# Substitutions in a minibinder against the repressor AseR

## The starting design

The target was AseR, a bacterial helix-turn-helix transcriptional repressor, and the binder was a helical protein of 92 residues. All structures and outcomes described here were computed, not measured.

Target sequence: MRTTGNNFSLEGGLKALAEPTRLTILALLSKYDQLCVGQLVDALGLPQAGVSQHLRVLRYQGIVKVEREGQWAYYGIVPDRVNQITKKVQDIIKGDCQISKEIIRSLETSTIKHPRHSSENRK

Starting binder: MSLIAEALETMEPEGREALRRIVAEVRGGSPSEETVRRAVEAIAREYDLEAQPDPQRAGFRFLVQLLALDENFGLTPAQERALREAYARARQ

Folding the sequences together gives this model.
């Protein structure tokens, strides 16, 4: 699997987290630190290909990592990546996200009238 | 959910091409031994199956599961038989 650093997209991370089975996998990994695919298959009662694909989606986004010990592959959470994703969402909601000047200019020069008032009520 | 689409999105280029090709050949009803072998090898490598006692069998089982579980593929019994026959010949 090709991973080239810490610059994963917010959208990719959010999409990877937006699946109930993947959230359950993360909860299990949080509780037990590291688990192999076989343990996850046993716990979830799902076909191995499905579990393995869920893990691959999470690994592709840097949310989990794999460590090999002998012939076993163990998966664990990458907590800094999960914290990065949640922090980015929080930054947007707190207004700390940079918005392009073109988008801001388009909004501020809008002539669309609000049913009650001008653009000052739209801020 | 399309498991095939997710696998294609997350696989390395060589594995992606191998998977794309076997998917097309199974849809056409005539999977070749070479295409099965390449797909099985790529799956075993990329999904950490090489530590299994029989990585080729593990990779093939994975391939069949991927096709059968995919919401949009619709693996038929005839397609599965053709795939299993091609795999059996590839093992010889």
């Amino acid at each position: 699997m090709r991973t080239t650093g810490n610059n994963f997209s917010l959208e990719g991370g959010l999409k990877a987290l937006a699946e109930p089975t993947r959230l359950t996998i993360l909860a299990l990994l949080s509780k037990y630190d590291q688990l192999c695919v076989g343990q996850l298959v046993d716990a979830l009662g799902l076909p191995q290909a499905g579990v393995s694909q869920h893990l691959r989606v999470l690994r592709y986004q840097g949310i989990v990592k794999v460590e090999r010990e002998g012939q076993w592959a163990y998966y664990g959470i990458v907590p800094d990546r999960v914290n990065q994703i949640t922090k980015k969402v929080q930054d947007i909601i707190k207004g700390d996200c940079q918005i392009s000047k073109e988008i801001i200019r388009s909004l501020e020069t809008s002539t669309i009238k609000h049913p009650r008032h001008s653009s000052e009520n739209r801020k | 959910m399309s498991l095939i689409a997710e696998a294609l999105e997350t696989m390395e280029p060589e594995g992606r091409e191998a998977l794309r090709r076997i998917v097309a050949e199974v849809r056409g009803g005539s999977p070749s031994e070479e295409t099965v072998r390449r797909a099985v090898e790529a799956i075993a490598r990329e999904y950490d199956l090489e530590a299994q006692p029989d990585p080729q069998r593990a990779g093939f089982r994975f391939l069949v599961q991927l096709l059968a579980l995919d919401e949009n593929f619709g693996l038929t019994p005839a397609q599965e038989r053709a795939l299993r026959e091609a795999y059996a010949r590839a093992r010889q």

The binder sat mainly against the target helix running from Gln48 to Gln61. Its first helix laid Leu3, Glu6 and Thr10 along target Gln53, Arg56, Val57 and Tyr60. Binder Glu46 and Asp48 formed salt bridges with target Arg56 and Arg68, respectively, while binder Tyr47 hydrogen-bonded to target Gln53. From the binder's fourth helix, Phe62, Gln65 and Leu69 covered target Pro47, Ala49 and Ser52.

Each step modified the best design so far, called the template, and was compared with it.

## Step 1: E12D, D48L and L66M

Together, E12D, D48L and L66M probably left the binder holding AseR far less tightly in the model. Binder Glu12 had hydrogen-bonded to the backbone of target Arg2, and binder Leu66 had grazed target Ala49. The variant could not be placed reliably. Leucine cannot replace the salt bridge from binder Asp48 to target Arg68, which may have contributed.

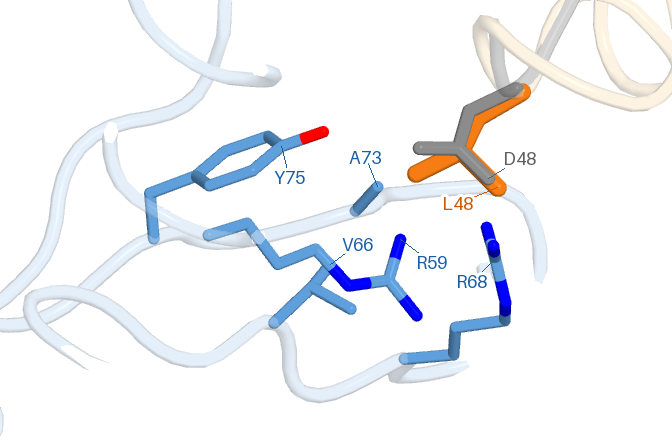
D48L overlaid on the template's pose, with the old side chain gray, the new one orange, and target residues including Arg59 and Arg68 blue. These views use one predicted model apiece and draw its polar contacts as dashes; the description keeps to bonds found in a majority of the models.

## Step 2: D48Q and Q65I

Predicted binding with D48Q and Q65I worsened sharply, and no dependable pose emerged. Glutamine removed the charge facing target Arg68, while isoleucine lacked the amide that binder Gln65 had offered to the backbone of target Ala49. Either loss could have mattered.

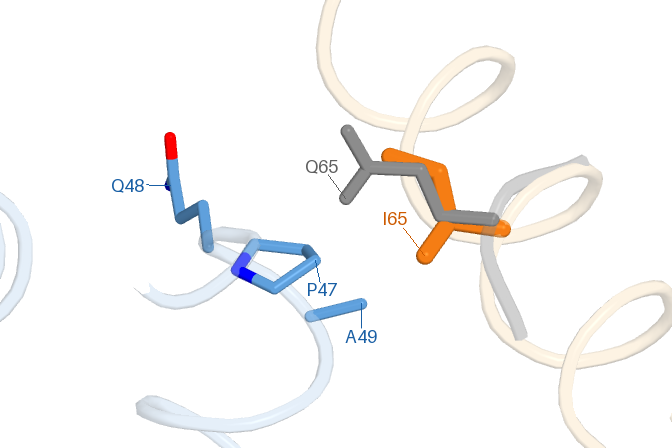
Q65I overlaid on the template's pose, beside target Pro47, Gln48 and Ala49.

## Step 3: L3F

Checked in silico, L3F looked like an upgrade. In the binder's first helix, Leu3 had rested on target Gln53, whereas Phe3 also reached target Gly50 and His54. Glycine leaves room on a helix surface, and the broader ring plausibly filled it. L3F entered the template.

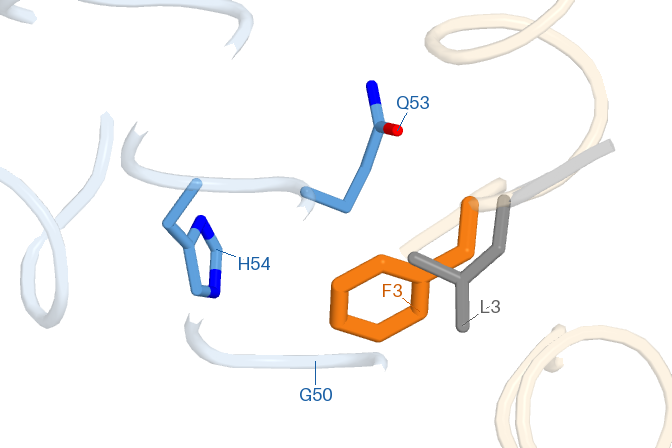
L3F with target Gly50, Gln53 and His54.

## Step 4: L8I and D48E

By prediction, L8I and D48E probably tightened binding, and both were kept. Binder position 8 made no lasting target contact before or after. Binder Glu48 preserved the salt bridge to target Arg68, and binder Leu66 settled against target Ala49. The longer acid may have eased the fit, but neither substitution was tested alone here.

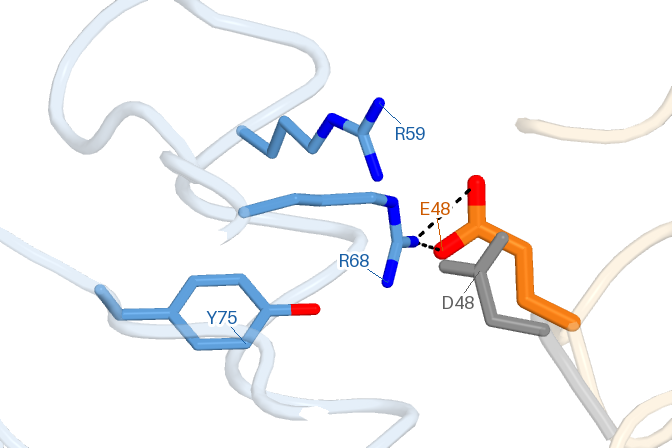
D48E with target Arg59, Arg68 and Tyr75.

## Step 5: E6L, Y47S, F62V and Q65T

Computed binding with E6L, Y47S, F62V and Q65T fell steeply, leaving no trustworthy pose. In the template, binder Glu6 paired with target Arg22, which leucine cannot do. The other substitutions shrank side chains lying along the target from Pro47 to Arg56, so both charge pairing and packing may have suffered.

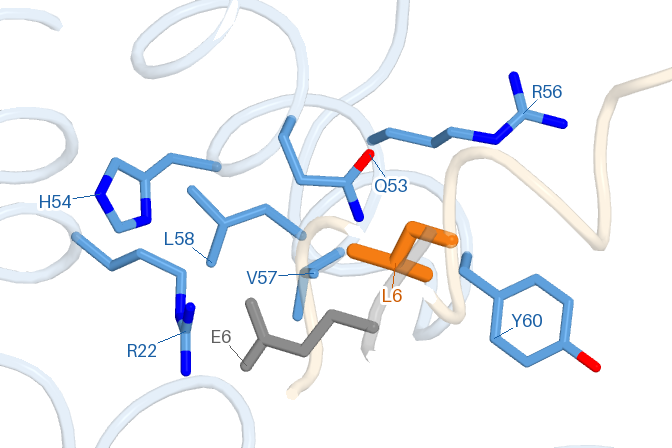
E6L overlaid on the template's pose, near target Arg22, Gln53 and Val57.

## Step 6: M1Q and M11L

In silico, M1Q with M11L looked like a wash, so the template stayed. Binder Met1 had lain against target Glu19 and His54, while Gln1 found no steady partner. Binder residue 11 only brushed target Arg56 either way. The packing of the terminal methionine therefore seemed dispensable.

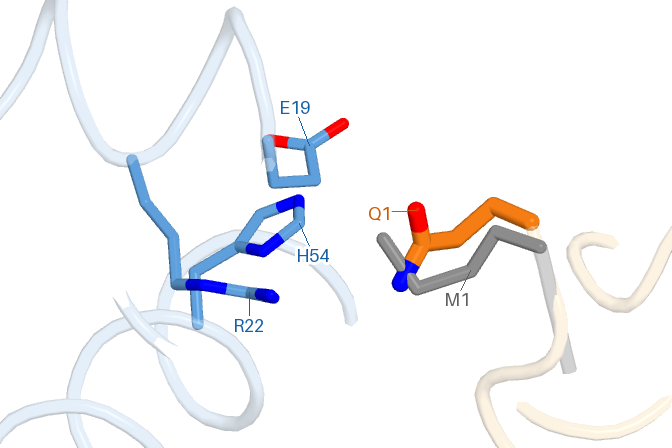
M1Q with target Glu19, Arg22 and His54.

## Step 7: M1Q, Y47P, E48D and Q65K

M1Q, Y47P, E48D and Q65K probably left a much weaker binder, according to a prediction that gave no clear pose. Proline removed the ring lying on target Gln53 and Arg56 and may have distorted the binder's third helix. Lysine put a positive charge where binder Gln65 had fitted against target Pro47 and Ala49.

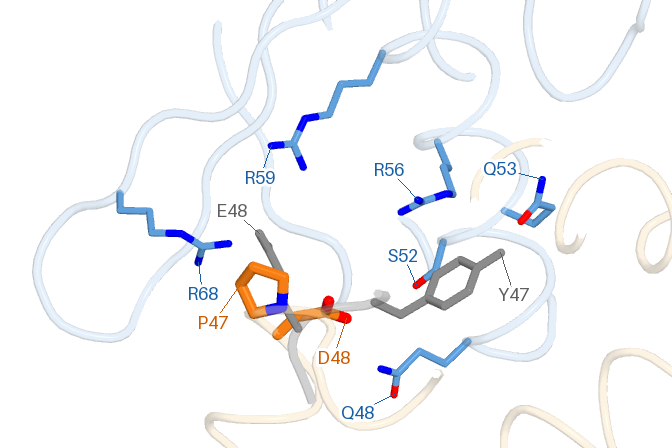
Y47P and E48D overlaid on the template's pose, near target Gln53, Arg56 and Arg68.

## Step 8: A7Y, T10L and Y47Q

Modelled binding with A7Y, T10L and Y47Q worsened greatly, and the new contacts were uncertain. The binder lost both the Thr10 hydroxyl that bonded to target Arg56 and the Tyr47 ring. Tyrosine may also have been too bulky where binder Ala7 had just reached target Gln53.

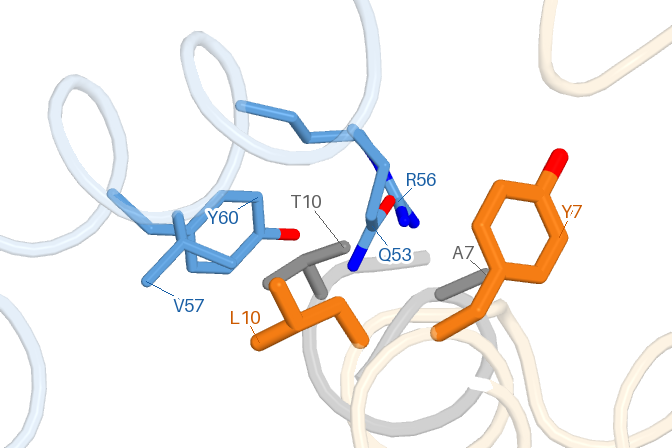
T10L and A7Y with target Gln53, Arg56, Val57 and Tyr60.

## Step 9: M1S, R16E, R81E and A90L

Checked computationally, M1S, R16E, R81E and A90L looked like an improvement, and all were carried forward. In the binder's second helix, Arg16 had lacked a stable partner, but Glu16 formed a salt bridge with target Arg2. The backbones of binder Thr10 and Met11 gained hydrogen bonds to that residue too.

Binder Ser1 merely skimmed target Glu19, and positions 81 and 90 in the fifth helix stayed out of the interface. The charge reversal near target Arg2 was a plausible explanation, though it was never isolated.

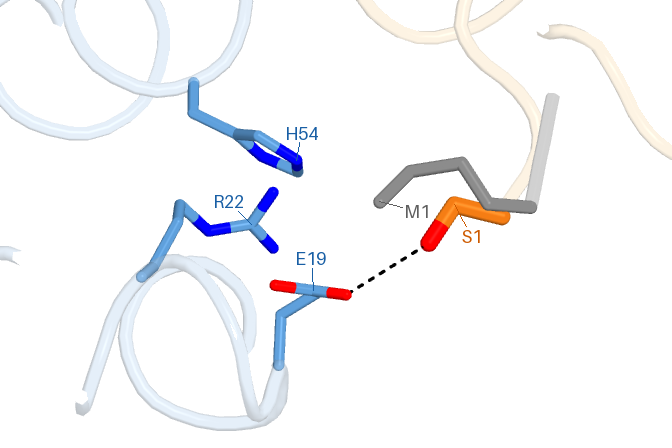
M1S with target Glu19, Arg22 and His54.

## Step 10: E48D

E48D probably left predicted binding about as tight, and the template retained Glu48. Both acids reached target Arg68 from the binder's loop. Side-chain length seemed to matter little here, a reason for caution in crediting step 4 to D48E alone.

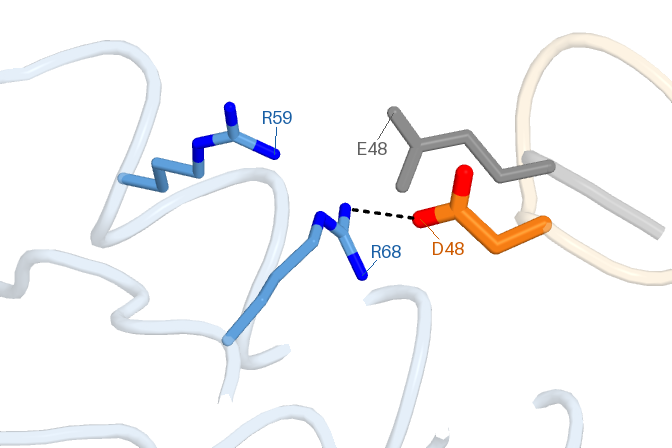
E48D with target Arg59 and Arg68.

## Step 11: T10V, E12R, E46D and F62L

Expected binding with T10V, E12R, E46D and F62L dropped a long way. Binder Val10 still packed against the target but lost threonine's side-chain hydrogen bond to target Arg56. Binder Arg12 came close to target Arg59, suggesting repulsion. Binder Asp46 kept its salt bridge but lost the bond to the backbone of target Met1, while binder Leu62 touched the same residues as phenylalanine had.

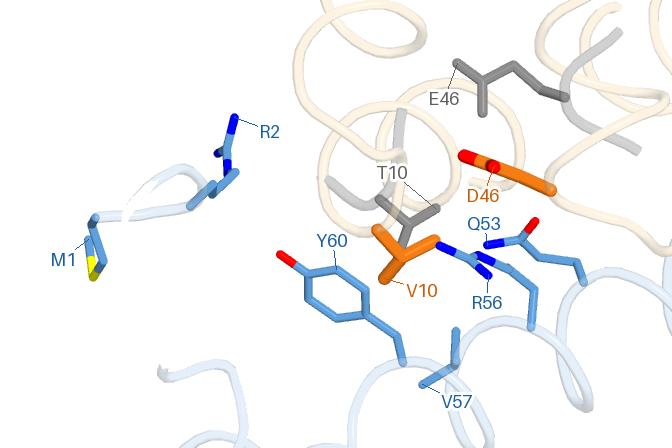
T10V and E46D with target Met1, Arg2, Arg56 and Tyr60.

## Step 12: S1K, E16W and Y47W

In silico, S1K, E16W and Y47W looked like a severe downgrade, with no convincing placement. Replacing binder Glu16 removed the acid paired with target Arg2, and lysine added positive charge at the binder's tip. Tryptophan may also have overfilled the space binder Tyr47 occupied beside target Gln53 and Arg56.

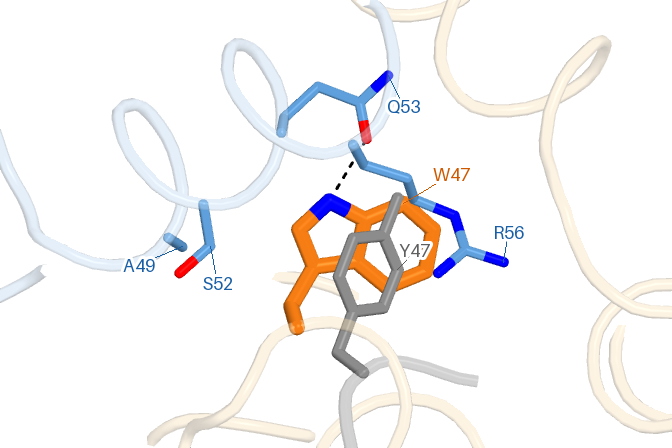
Y47W with target Ala49, Ser52, Gln53 and Arg56.

## Step 13: I8V and E46D

I8V and E46D probably loosened binding in the model. The shorter binder Asp46 still touched target Arg56 but lost its salt bridge there, along with the hydrogen bond to target Met1. Binder Thr10 also lost bonds to target Arg2 and Arg56. New hydrogen bonds, including one from the backbone of binder Val8 to target Arg2, apparently did not compensate.

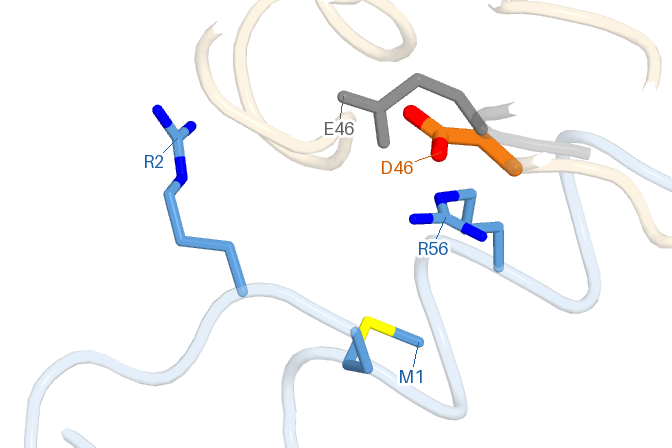
E46D with target Met1, Arg2 and Arg56.

## Step 14: E9W, Y47F and F62Y

Predicted binding with E9W, Y47F and F62Y improved, and all three joined the template. Binder Glu9 had hardly met the target, whereas Trp9 spread across target Gly12, Lys15, Val57, Tyr60 and Gln61. Binder Phe47 gave up the hydrogen bond to target Gln53 but added packing on Ser52, and binder Thr10 now bonded to that glutamine. Binder Tyr62 gained a hydrogen bond to target Gln48.

The surface buried by tryptophan may have helped, though its share could not be separated from the others.

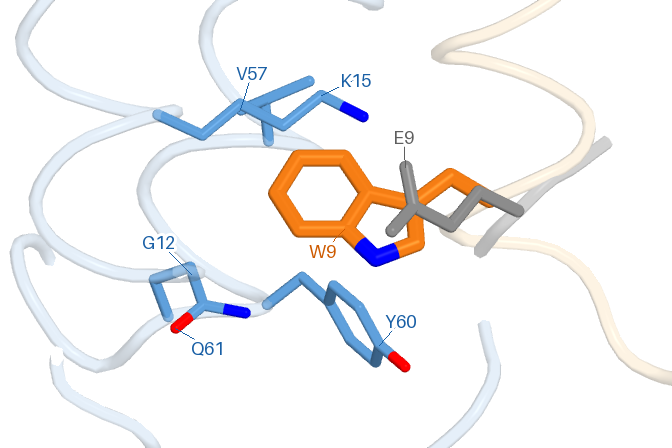
E9W with target Gly12, Lys15, Val57, Tyr60 and Gln61.

## Step 15: F47Y, G59A and A78E

Checked in silico, F47Y, G59A and A78E looked like a major downgrade. Binder Tyr47 regained its hydrogen bond to target Gln53, while binder Glu6 and Thr10 lost theirs, hinting at competition for one partner. Binder positions 59 and 78 made no persistent target contact, although they could have affected the fold. The contacts did not explain so large a drop.

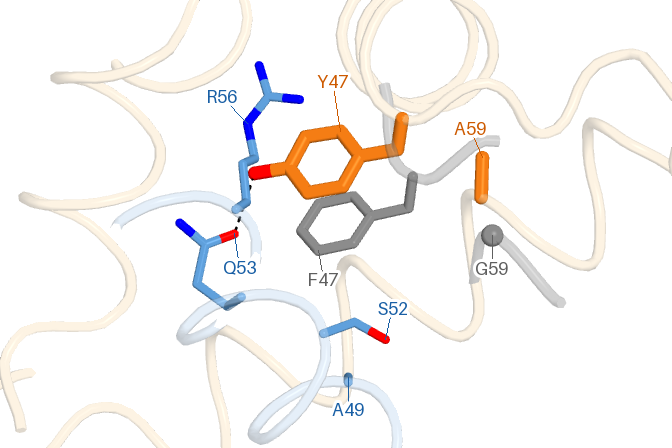
F47Y and G59A with target Ala49, Ser52, Gln53 and Arg56.

## Step 16: E46F, F47V, E48W and L66K

As modelled, E46F, F47V, E48W and L66K probably left the binder gripping far more weakly, and its position was unresolved. Aromatic rings replaced the acids that had paired with target Arg56, Arg59 and Arg68. Valine offered less surface than binder Phe47, and lysine brought charge where binder Leu66 had rested on target Ala49 and Gln53.

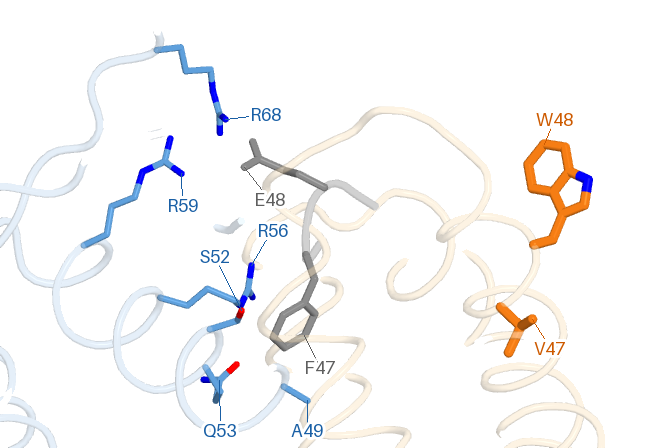
E48W and F47V overlaid on the template's pose, near target Gln53, Arg56, Arg59 and Arg68.

## Step 17: E6Q, M11Q and E48M

Computed binding with E6Q, M11Q and E48M deteriorated badly, without a reliable pose. Binder Met11 had bonded to target Arg2 through its backbone, which glutamine could in principle also do. Neutralizing binder Glu6 and Glu48, the partners of target Arg22, Arg59 and Arg68, seemed the likelier cause.

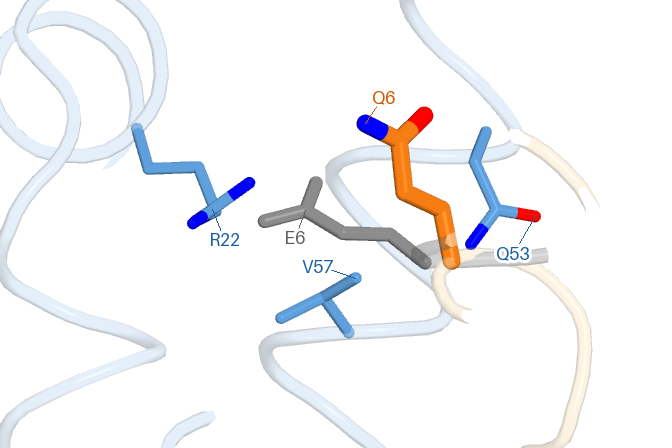
E6Q overlaid on the template's pose, near target Arg22, Gln53 and Val57.

## Step 18: E46A and R61Y

In silico, E46A with R61Y looked like a large setback. Binder Ala46 kept the backbone hydrogen bond to target Arg56 but lost the salt bridge and the bond to target Met1. Binder position 61 had no regular target contact in either form, so suspicion fell mainly on the missing carboxylate.

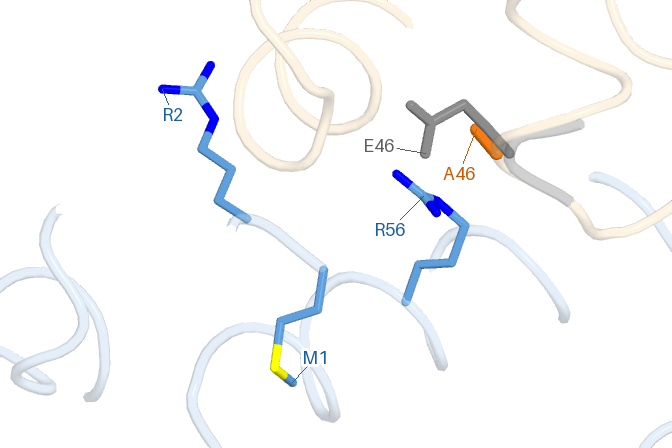
E46A with target Met1, Arg2 and Arg56.

## Step 19: M11D, E48D and Y62Q

M11D, E48D and Y62Q probably weakened predicted binding greatly, and no credible pose resulted. Glutamine removed the binder ring that had covered target Gln48 and Ala49, while aspartate put a charge in place of binder Met11. Because E48D alone had been tolerated in an earlier template, those two changes were the stronger suspects.

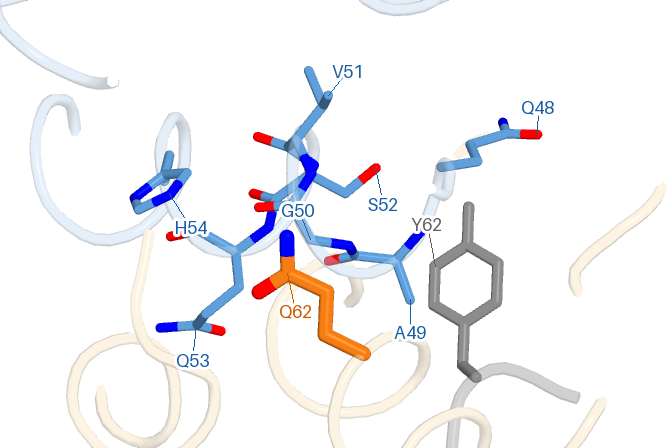
Y62Q overlaid on the template's pose, near target Gln48, Ala49 and Ser52.

## The final design

The best design came from step 14 and was predicted to bind far better than the start. It carried M1S, L3F, L8I, E9W, R16E, Y47F, D48E, F62Y, R81E and A90L.

Final binder: SSFIAEAIWTMEPEGEEALRRIVAEVRGGSPSEETVRRAVEAIAREFELEAQPDPQRAGFRYLVQLLALDENFGLTPAQEEALREAYARLRQ

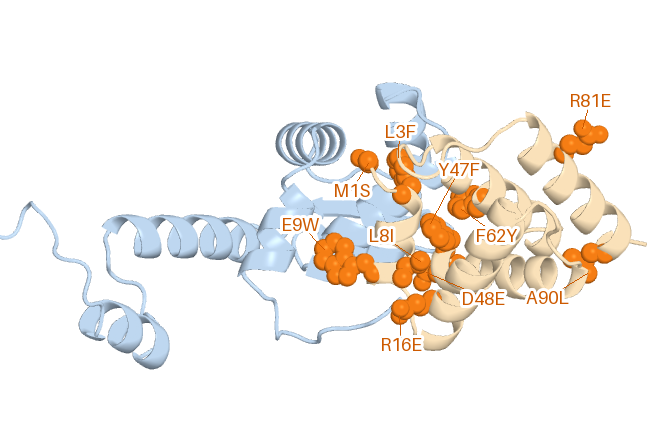
The whole final complex, with the target pale blue, the binder pale orange and the side chains that differ from the start as orange spheres.

## What AseR wants from a binder

The predictions favored acids facing the target's arginines: binder Glu6 for Arg22, Glu16 for Arg2, Glu46 for Arg56, and Glu48 for Arg59 and Arg68. Binder position 48 accepted either acid when tested alone, whereas position 46 appeared to need the reach of glutamate.

They also favored aromatic rings along the target's Gln48 to Gln61 helix, supplied by binder Phe3, Trp9, Phe47 and Tyr62. Only Phe3 showed its benefit in isolation. Around these rings, binder Thr10 and Gln65 provided polar side chains for hydrogen bonds, and Leu66 and Leu69 added hydrophobic packing.

The changes to avoid, inferred from combined substitutions, were neutralizing the interface acids, placing positive charge near target Arg59, removing the hydroxyl of binder Thr10 or the amide of Gln65, and replacing the rings at binder positions 47 and 62 with nonaromatic side chains.